The target is a copper-binding protein from an unclassified Sulfurimonas, possibly a single domain of it.

Target sequence: MAATGTVKSIAANHESLRIFHDPIPSLKWPAMNMEFIVKDHNLTHTLEVGDKVKFEFIPGESGNMIVKIGK

Starting nanobody, numbered sequentially along the chain: QVQLVESGGGSVQAGGSLRLSCAASGSDFSLPVMGWYRQAPGKQRELVAAISIIDYTEYADFVKGRFTISRDNAKNTVYLQMNSLKPEDTAVYYCKAVGYSPTPDAERYDYWGQGTQVTVSS

The predicted pose of the binder on its target:
């Protein structure tokens, strides 16, 4: 699933981040501050709080996993 | 309020098949994940299978290709096709759905069905 938003926090271990994502109409989601899981730390090592990002994620049983993210 | 209504449970002989269904109603937002858990007497509830709204699937190791999860997004319904059933598959099977409430800080909610008994005789 593709989305856009602003990075609000990055976990110290880079295993998660919070994004204030723009609305996602296909999920009926308004703009929300949401936690995303990161399994590949290479995806986030250049990101900073306040960055505007484009990202893709997979909804899953354990949470929403980032598969692609960039500025 | 989200309600999950399960059907399709029952008794079968070992080697038999059952198909479970679970229809979700009452949600104002999409349910990005739906799935099935099971609990045998004296055991912990365990994941069987889950499927996302984009058809990504997760299976427990014990499934070993015997069960297939699917969903119909138009009907908010999840299915579990259970083949090659074994006596060890005997349990109460629970439908589960994951939702996120549309608040400024998104909150995850897990919704559970009432459970349906599956009994596999040797």
């Amino acid at each position: 699933m593709a989305a856009t938003g602003t990075v609000k926090s990055i976990a110290a271990n880079h295993e998660s981040l919070r994004i204030f994502h723009d609305p996602i109409p296909s999920l009926k989601w308004p703009a929300m501050n949401m936690e995303f899981i990161v399994k590949d730390h290479n995806l986030t090592h250049t990101l900073e709080v306040g960055d505007k990002v484009k990202f893709e994620f997979i909804p899953g049983e354990s949470g929403n996993m980032i598969v692609k993210i960039g500025k | 309020q989200v309600q999950l209504v399960e059907s399709g449970g029952g008794s079968v002989q070992a080697g038999g098949s059952l198909r479970l269904s679970c229809a979700a109603s009452g949600s104002d937002f999409s349910l990005p994940v739906m799935g099935w858990y099971r609990q045998a007497p004296g055991k912990q509830r365990e994941l069987v299978a889950a499927i996302s709204i984009i058809d990504y699937t997760e299976y427990a190791d014990f499934v070993k290709g015997r069960f297939t999860i699917s969903r119909d997004n138009a009907k908010n319904t999840v299915y579990l096709q259970m083949n090659s059933l074994k006596p060890e598959d005997t349990a109460v099977y629970y439908c589960k759905a994951v939702g996120y409430s549309p608040t400024p800080d998104a909150e995850r909610y897990d919704y559970w069905g009432q459970g349906t008994q599956v009994t596999v005789s040797s």

All structures and effects on binding here are computed predictions, not measurements.

## Trial 1: D28T, S30F, I54D

In the binder, D28 grazes target K28, S30 packs on target L27 and hydrogen-bonds to its backbone, and I54 rests on target M1 and P59. For binding to the target, D28T, S30F and I54D together are predicted to be harmful. T28 has no stable partner, F30 leaves L27 for K28, and D54 keeps only M1. Losing the backbone bonds and putting a charge against a nonpolar patch are both plausible costs. The starting sequence remains the working design.

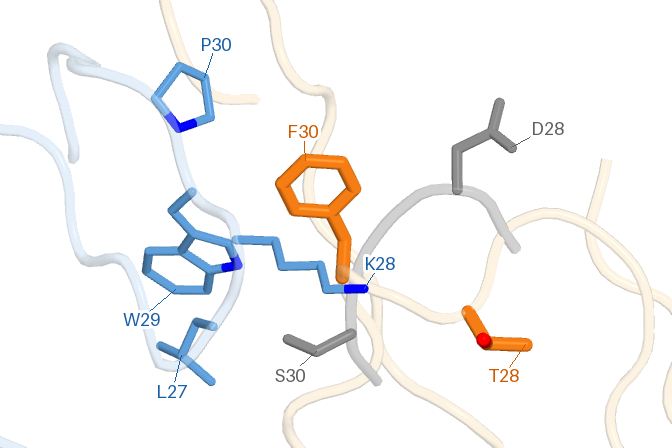
S30F and D28T near target L27, K28 and W29, with old side chains gray, new ones orange and target residues blue. The close-ups each come from a single predicted structure, whose polar contacts are dashed; some don't hold up in repeat predictions, and the text doesn't count them.

## Trial 2: S30T, V98I, G99A

S30T revisits the contact with target L27, while V98I and G99A change CDR3, where V98 just reaches target E61 and G99 has no steady contact. The computed verdict is that this variant stabilizes binding, and it becomes the working design. T30 keeps a hydroxyl, along with packing and a hydrogen bond to L27. The longer I98 packs against E61, and binder I54 picks up target I58. A99 still has no steady partner but may stiffen the loop. The credit cannot be divided among the three.

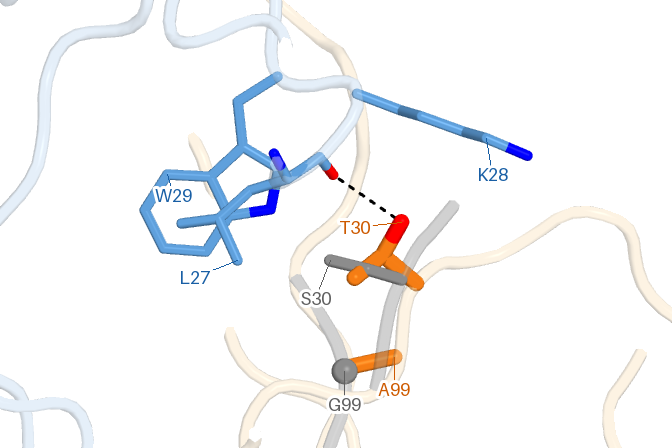
S30T and G99A with target L27, K28 and W29.

## Trial 3: V33Q, S101T

Binder V33 lies against target P59 and G60, and S101 brushes target M32. V33Q with S101T is expected to weaken the complex, so the pair is dropped. Q33 keeps G60 and trades P59 for a hydrogen bond to target E61, while binder R108 loses its salt bridge to that glutamate. T101 remains peripheral. The exchange around E61 may not pay in this setting, though neither mutation is tested alone here.

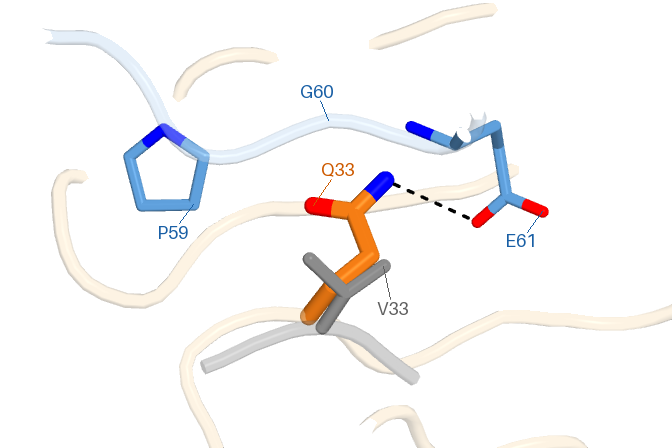
V33Q beside target P59, G60 and E61.

## Trial 4: Y56W

Y56, in CDR2, packs against target I58. For the Y56W variant, the predicted strength of binding holds about steady. Tryptophan covers the same isoleucine and finds no further partner, so the larger ring seems to add little. The working design keeps tyrosine.

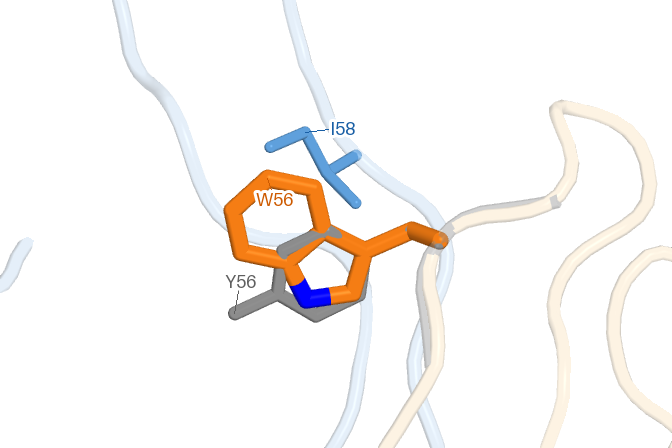
Y56W against target I58.

## Trial 5: Y100Q, S101G

Binder Y100 packs on target W29 and M34 and hydrogen-bonds to N64, while S101 is at the fringe of target M32. For binding, Y100Q with S101G is predicted to be detrimental, and neither is kept. Q100 retains those partners, but binder D105 and A106 lose their hydrogen bonds to target N33, and R108 loses its salt bridge. Removing a ring and adding a flexible glycine may unsettle the rest of CDR3.

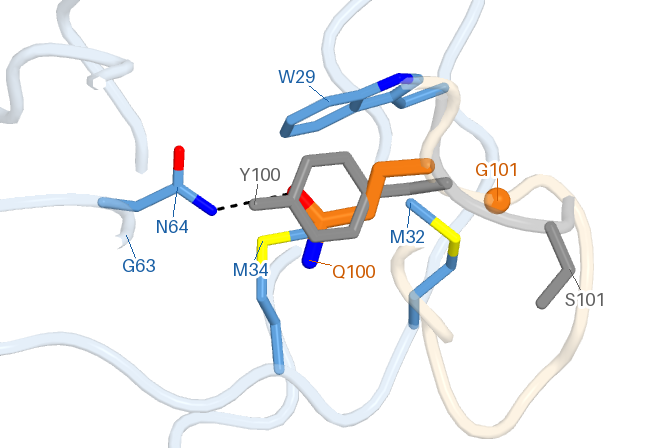
Y100Q and S101G among target W29, M32, M34, G63 and N64.

## Trial 6: P32L, A106I

Binder P32 sits on target P59. A106 lies against target M32 and M34, its backbone hydrogen-bonded to that of N33. The prediction for P32L with A106I is destabilized binding, and the working design stands. Neither new residue holds a steady contact, and CDR1 rearranges toward target K28, with binder T30 releasing L27. Probably one or both larger side chains fail to fit where the chains approach closely.

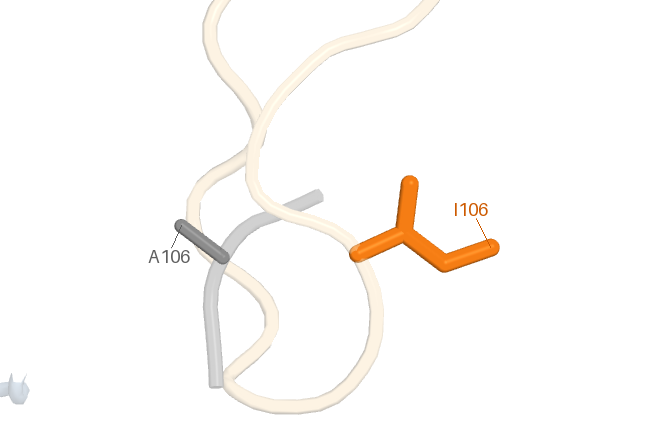
A106I, with the old binder laid onto the new pose and no target residue near enough to draw.

## Trial 7: V33Q, S101T, P104L

V33Q and S101T return, again replacing contacts with target P59, G60 and, marginally, M32. They are joined by P104L, at a proline whose backbone bonds to target N33. The trio is expected to leave the complex about as stable as before and is not adopted. Q33 again bonds to E61 as R108 loses its salt bridge. L104 preserves the backbone bond and reaches target F20, a hydrophobic contact that may offset the loss seen in trial 3.

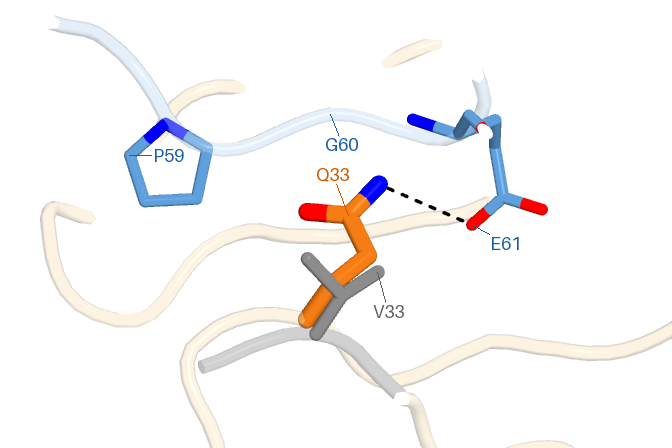
V33Q with target P59, G60 and E61.

## Trial 8: V33N, I53Y, A106Q

Binder V33 touches target P59 and G60, I53 touches L27, and A106 lies along M32 to M34. For the V33N, I53Y, A106Q variant, predicted binding strength falls sharply, and it is discarded. N33 of the binder bonds to target E61, and Y53 stays on L27. Q106, however, has no steady contact, binder P104 and D105 both let go of target N33, and the R108 salt bridge disappears. The release of this stretch of CDR3 is the likeliest cause.

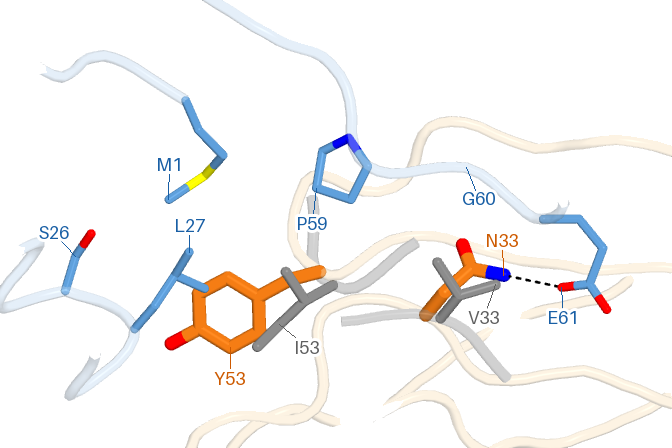
V33N and I53Y near target M1, L27, P59, G60 and E61.

## Trial 9: R108V

Binder R108 forms a salt bridge with target E61 and hydrogen-bonds to its backbone. For binding to the target, R108V is predicted to be very harmful, so arginine stays. Valine is short and uncharged and makes no lasting contact. The salt bridge alone may not explain this, since trial 7 loses it with no net cost. Arginine's reach to the target backbone probably matters too.

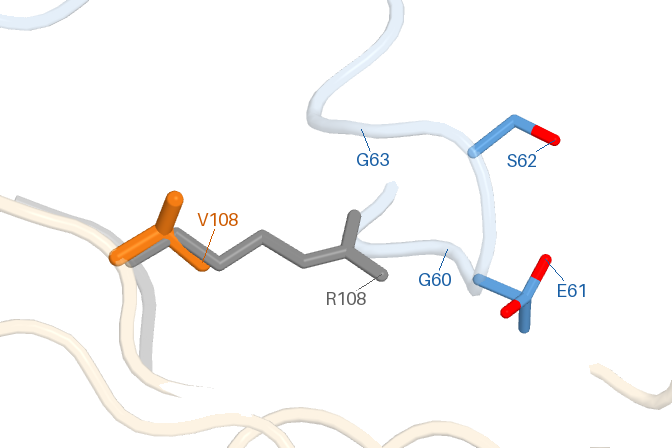
R108V beside target G60, E61, S62 and G63.

## Trial 10: Y56V, A106N

Y56 covers target I58, while A106 touches target M32 and M34 and pairs with the N33 backbone. The computed verdict on Y56V with A106N is destabilizing for binding, and both are left behind. V56 still meets I58. N106 keeps M32 and a bond to the N33 backbone but loses M34, and binder D105 loses its hydrogen bond. A larger, polar group seems ill suited to the methionines, though the smaller residue at 56 could contribute.

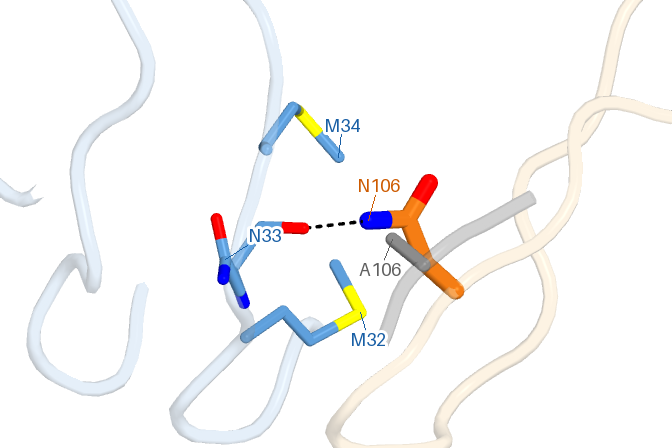
A106N against target M32, N33 and M34.

## Trial 11: Y56T, K96R, I98A

Binder Y56 packs on target I58, K96 forms a salt bridge with target E61, and I98 packs against that glutamate. Y56T, K96R and I98A are expected to weaken the complex greatly and are not retained. T56 still touches I58 and R96 keeps the salt bridge, but A98 falls short of E61. Although binder L47 now touches the glutamate, shrinking two side chains probably leaves the interface less well filled.

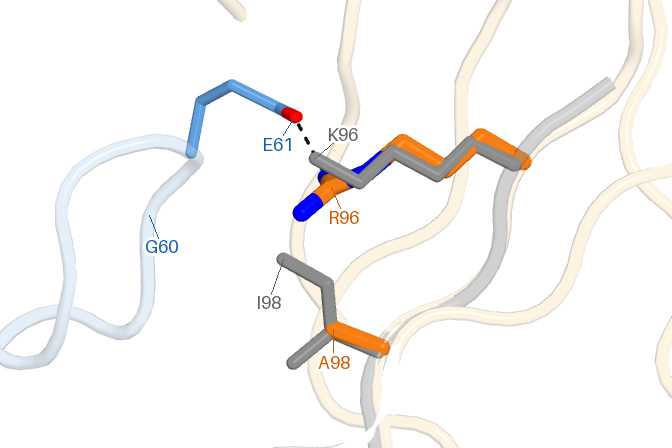
K96R and I98A near target G60 and E61.

## Trial 12: V33Q, P102L

Binder V33 rests on target P59 and G60, and P102 on target P30. For the V33Q, P102L variant, the predicted strength of binding grows, making it the working design. Q33 bonds to E61 as before, and L102 packs on target M32, a good hydrophobic match. The R108 salt bridge is again lost, so it is evidently dispensable here. Since V33Q brought no gain with its earlier companions, leucine may be responsible, but it is not tested alone.

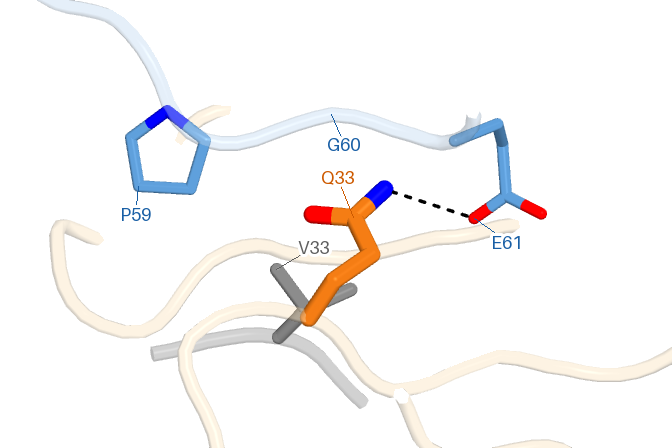
V33Q next to target P59, G60 and E61.

## Trial 13: D105Y

Binder D105 hydrogen-bonds to target N33. For binding, D105Y is predicted to be essentially inconsequential, and aspartate stays. Tyrosine gives up that bond, packs on N33 and target R18, and hydrogen-bonds to the arginine. It looks like an even exchange at a position with room for a ring.

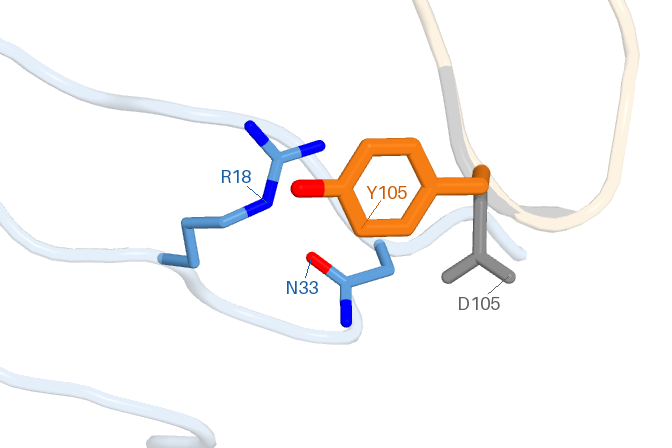
D105Y with target R18 and N33.

## Trial 14: P32T, Y100L

In the working design, P32 packs on target W29 and P59, and Y100 on target M34. The prediction for P32T with Y100L is strongly destabilized binding, so both are rejected. T32 keeps W29 but loses P59, L100 touches W29 and M34, and binder A50 comes off target E61. These modest changes hardly explain so large a drop. The rigid proline or the aromatic ring may help hold the loops in shape.

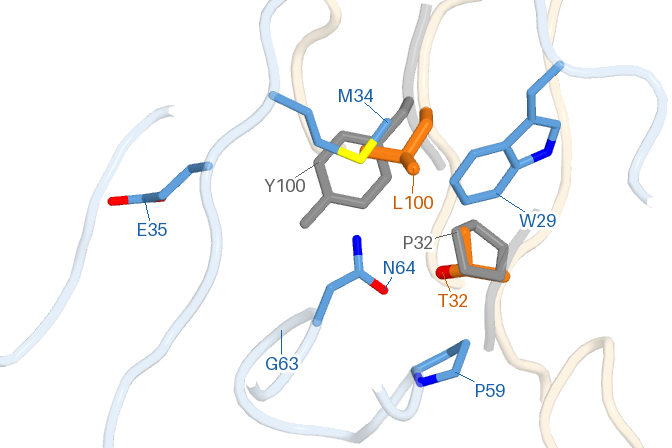
Y100L and P32T near target W29, M34, P59 and N64.

## Trial 15: P32F, Q33S, A106P

Binder P32 contacts target W29 and P59, and Q33 contacts G60 and E61. A106 packs on target M32, its backbone bonding to R18 and N33. P32F, Q33S and A106P are expected to weaken the complex severely, leaving the working design unchanged. F32 and S33 have no steady partners as CDR1 shifts toward target K28. P106 touches M32 and M34 but loses both hydrogen bonds, consistent with proline's lack of a backbone NH. Damage to both loops probably adds up.

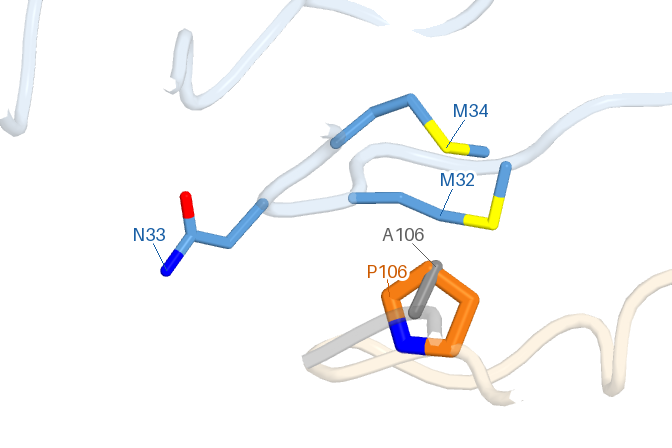
A106P along target M32, N33 and M34.

## Trial 16: S101T

Binder S101 makes only glancing contact with target M32. For the S101T variant, predicted binding strengthens, and the mutation enters the working design. Threonine is just as peripheral, so the contacts do not explain the gain. Its branched side chain might steady the loop beside L102. The same mutation accompanied Q33 without net benefit in trials 3 and 7, when 102 was still proline, which suggests a dependence on context.

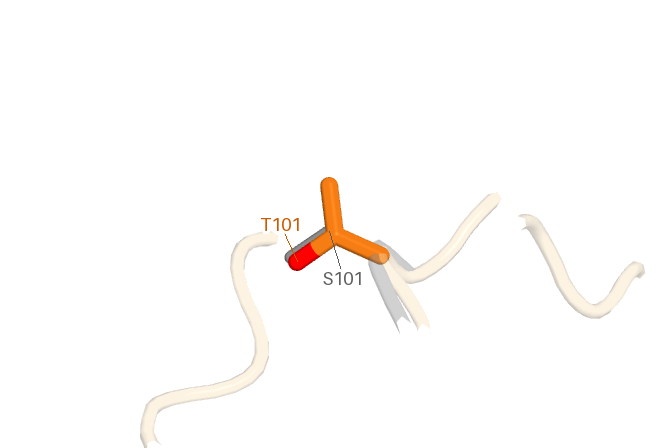
S101T, with no target residue close enough to show.

## Trial 17: P32M, A50Y, A106Q

Binder P32 packs on target W29 and P59, and A50 on E61. A106 touches target M32 and M34 and bonds to R18 and N33. For binding to the target, P32M, A50Y and A106Q are predicted to be highly damaging, and none is kept. Y50 packs along P59 to E61 and gains backbone hydrogen bonds there. Yet the new methionine has no steady contact, Q106 loses its hydrogen bonds, and binder T30 leaves target W29. The added bulk likely displaces the loops, outweighing the new contacts.

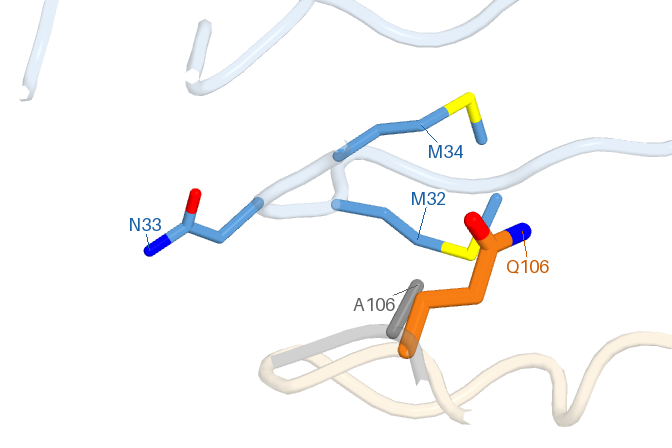
A106Q beside target M32, N33 and M34.

## Trial 18: T30M, Y56F

Binder T30 now packs on and hydrogen-bonds to target W29, while Y56 lies on target I58. The computed verdict on T30M with Y56F is strongly destabilizing for binding, and the working design stands. M30 packs on W29 and M32 without the hydrogen bond, F56 keeps I58, and binder A106 loses target M34. Both mutations remove a hydroxyl, but only threonine's had an apparent partner, making position 30 the likelier source.

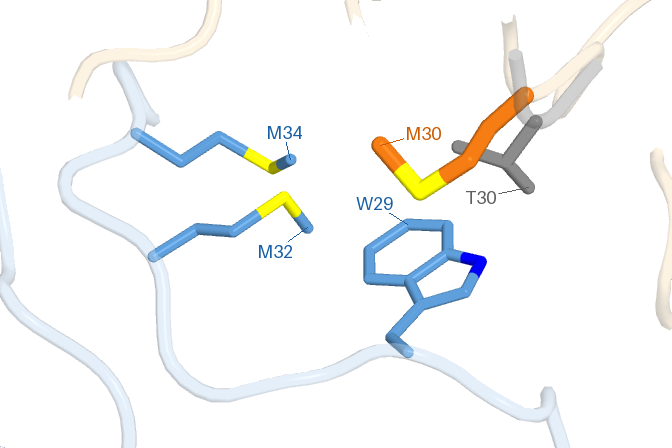
T30M among target W29, M32 and M34.

## What the target wants

The best design is that of trial 16, carrying S30T, V33Q, V98I, G99A, S101T and P102L. Its interface is modelled with confidence, and it is predicted to bind far better than the starting nanobody.

Final sequence: QVQLVESGGGSVQAGGSLRLSCAASGSDFTLPQMGWYRQAPGKQRELVAAISIIDYTEYADFVKGRFTISRDNAKNTVYLQMNSLKPEDTAVYYCKAIAYTLTPDAERYDYWGQGTQVTVSS

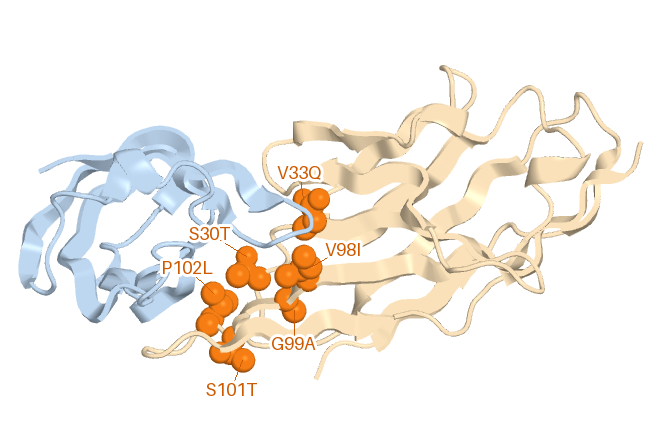
The final complex, with the target pale blue, the binder pale orange and side chains that differ from the start as orange spheres.

The predictions favor a binder that surrounds target E61, with K96 supplying positive charge, Q33 and Y37 hydrogen bonds, and A50 and I98 packing. They also favor the long, polar R108, which finishes bonded to the backbone of neighboring target S62.

Along target M32 to M34, the preference is for hydrophobic cover from Y100 and L102, with the backbones of P104 and A106 paired to target N33. Position 106 seems to need a small residue with a free NH, whereas 105 accepts aspartate or tyrosine. Threonine is favored at 101 in this setting.

In CDR1, the predictions favor a small hydroxyl-bearing residue at 30 and proline at 32, against target W29 and P59. In CDR2, I53 and I54 provide nonpolar packing on target L27, M1 and P59, while tyrosine or tryptophan at 56 covers I58.

The changes to avoid are shortening R108, adding bulk at 30 or 106, replacing P32 or Y100, and trimming I98. Only the first is tested alone, so the others are inferences from combined mutations.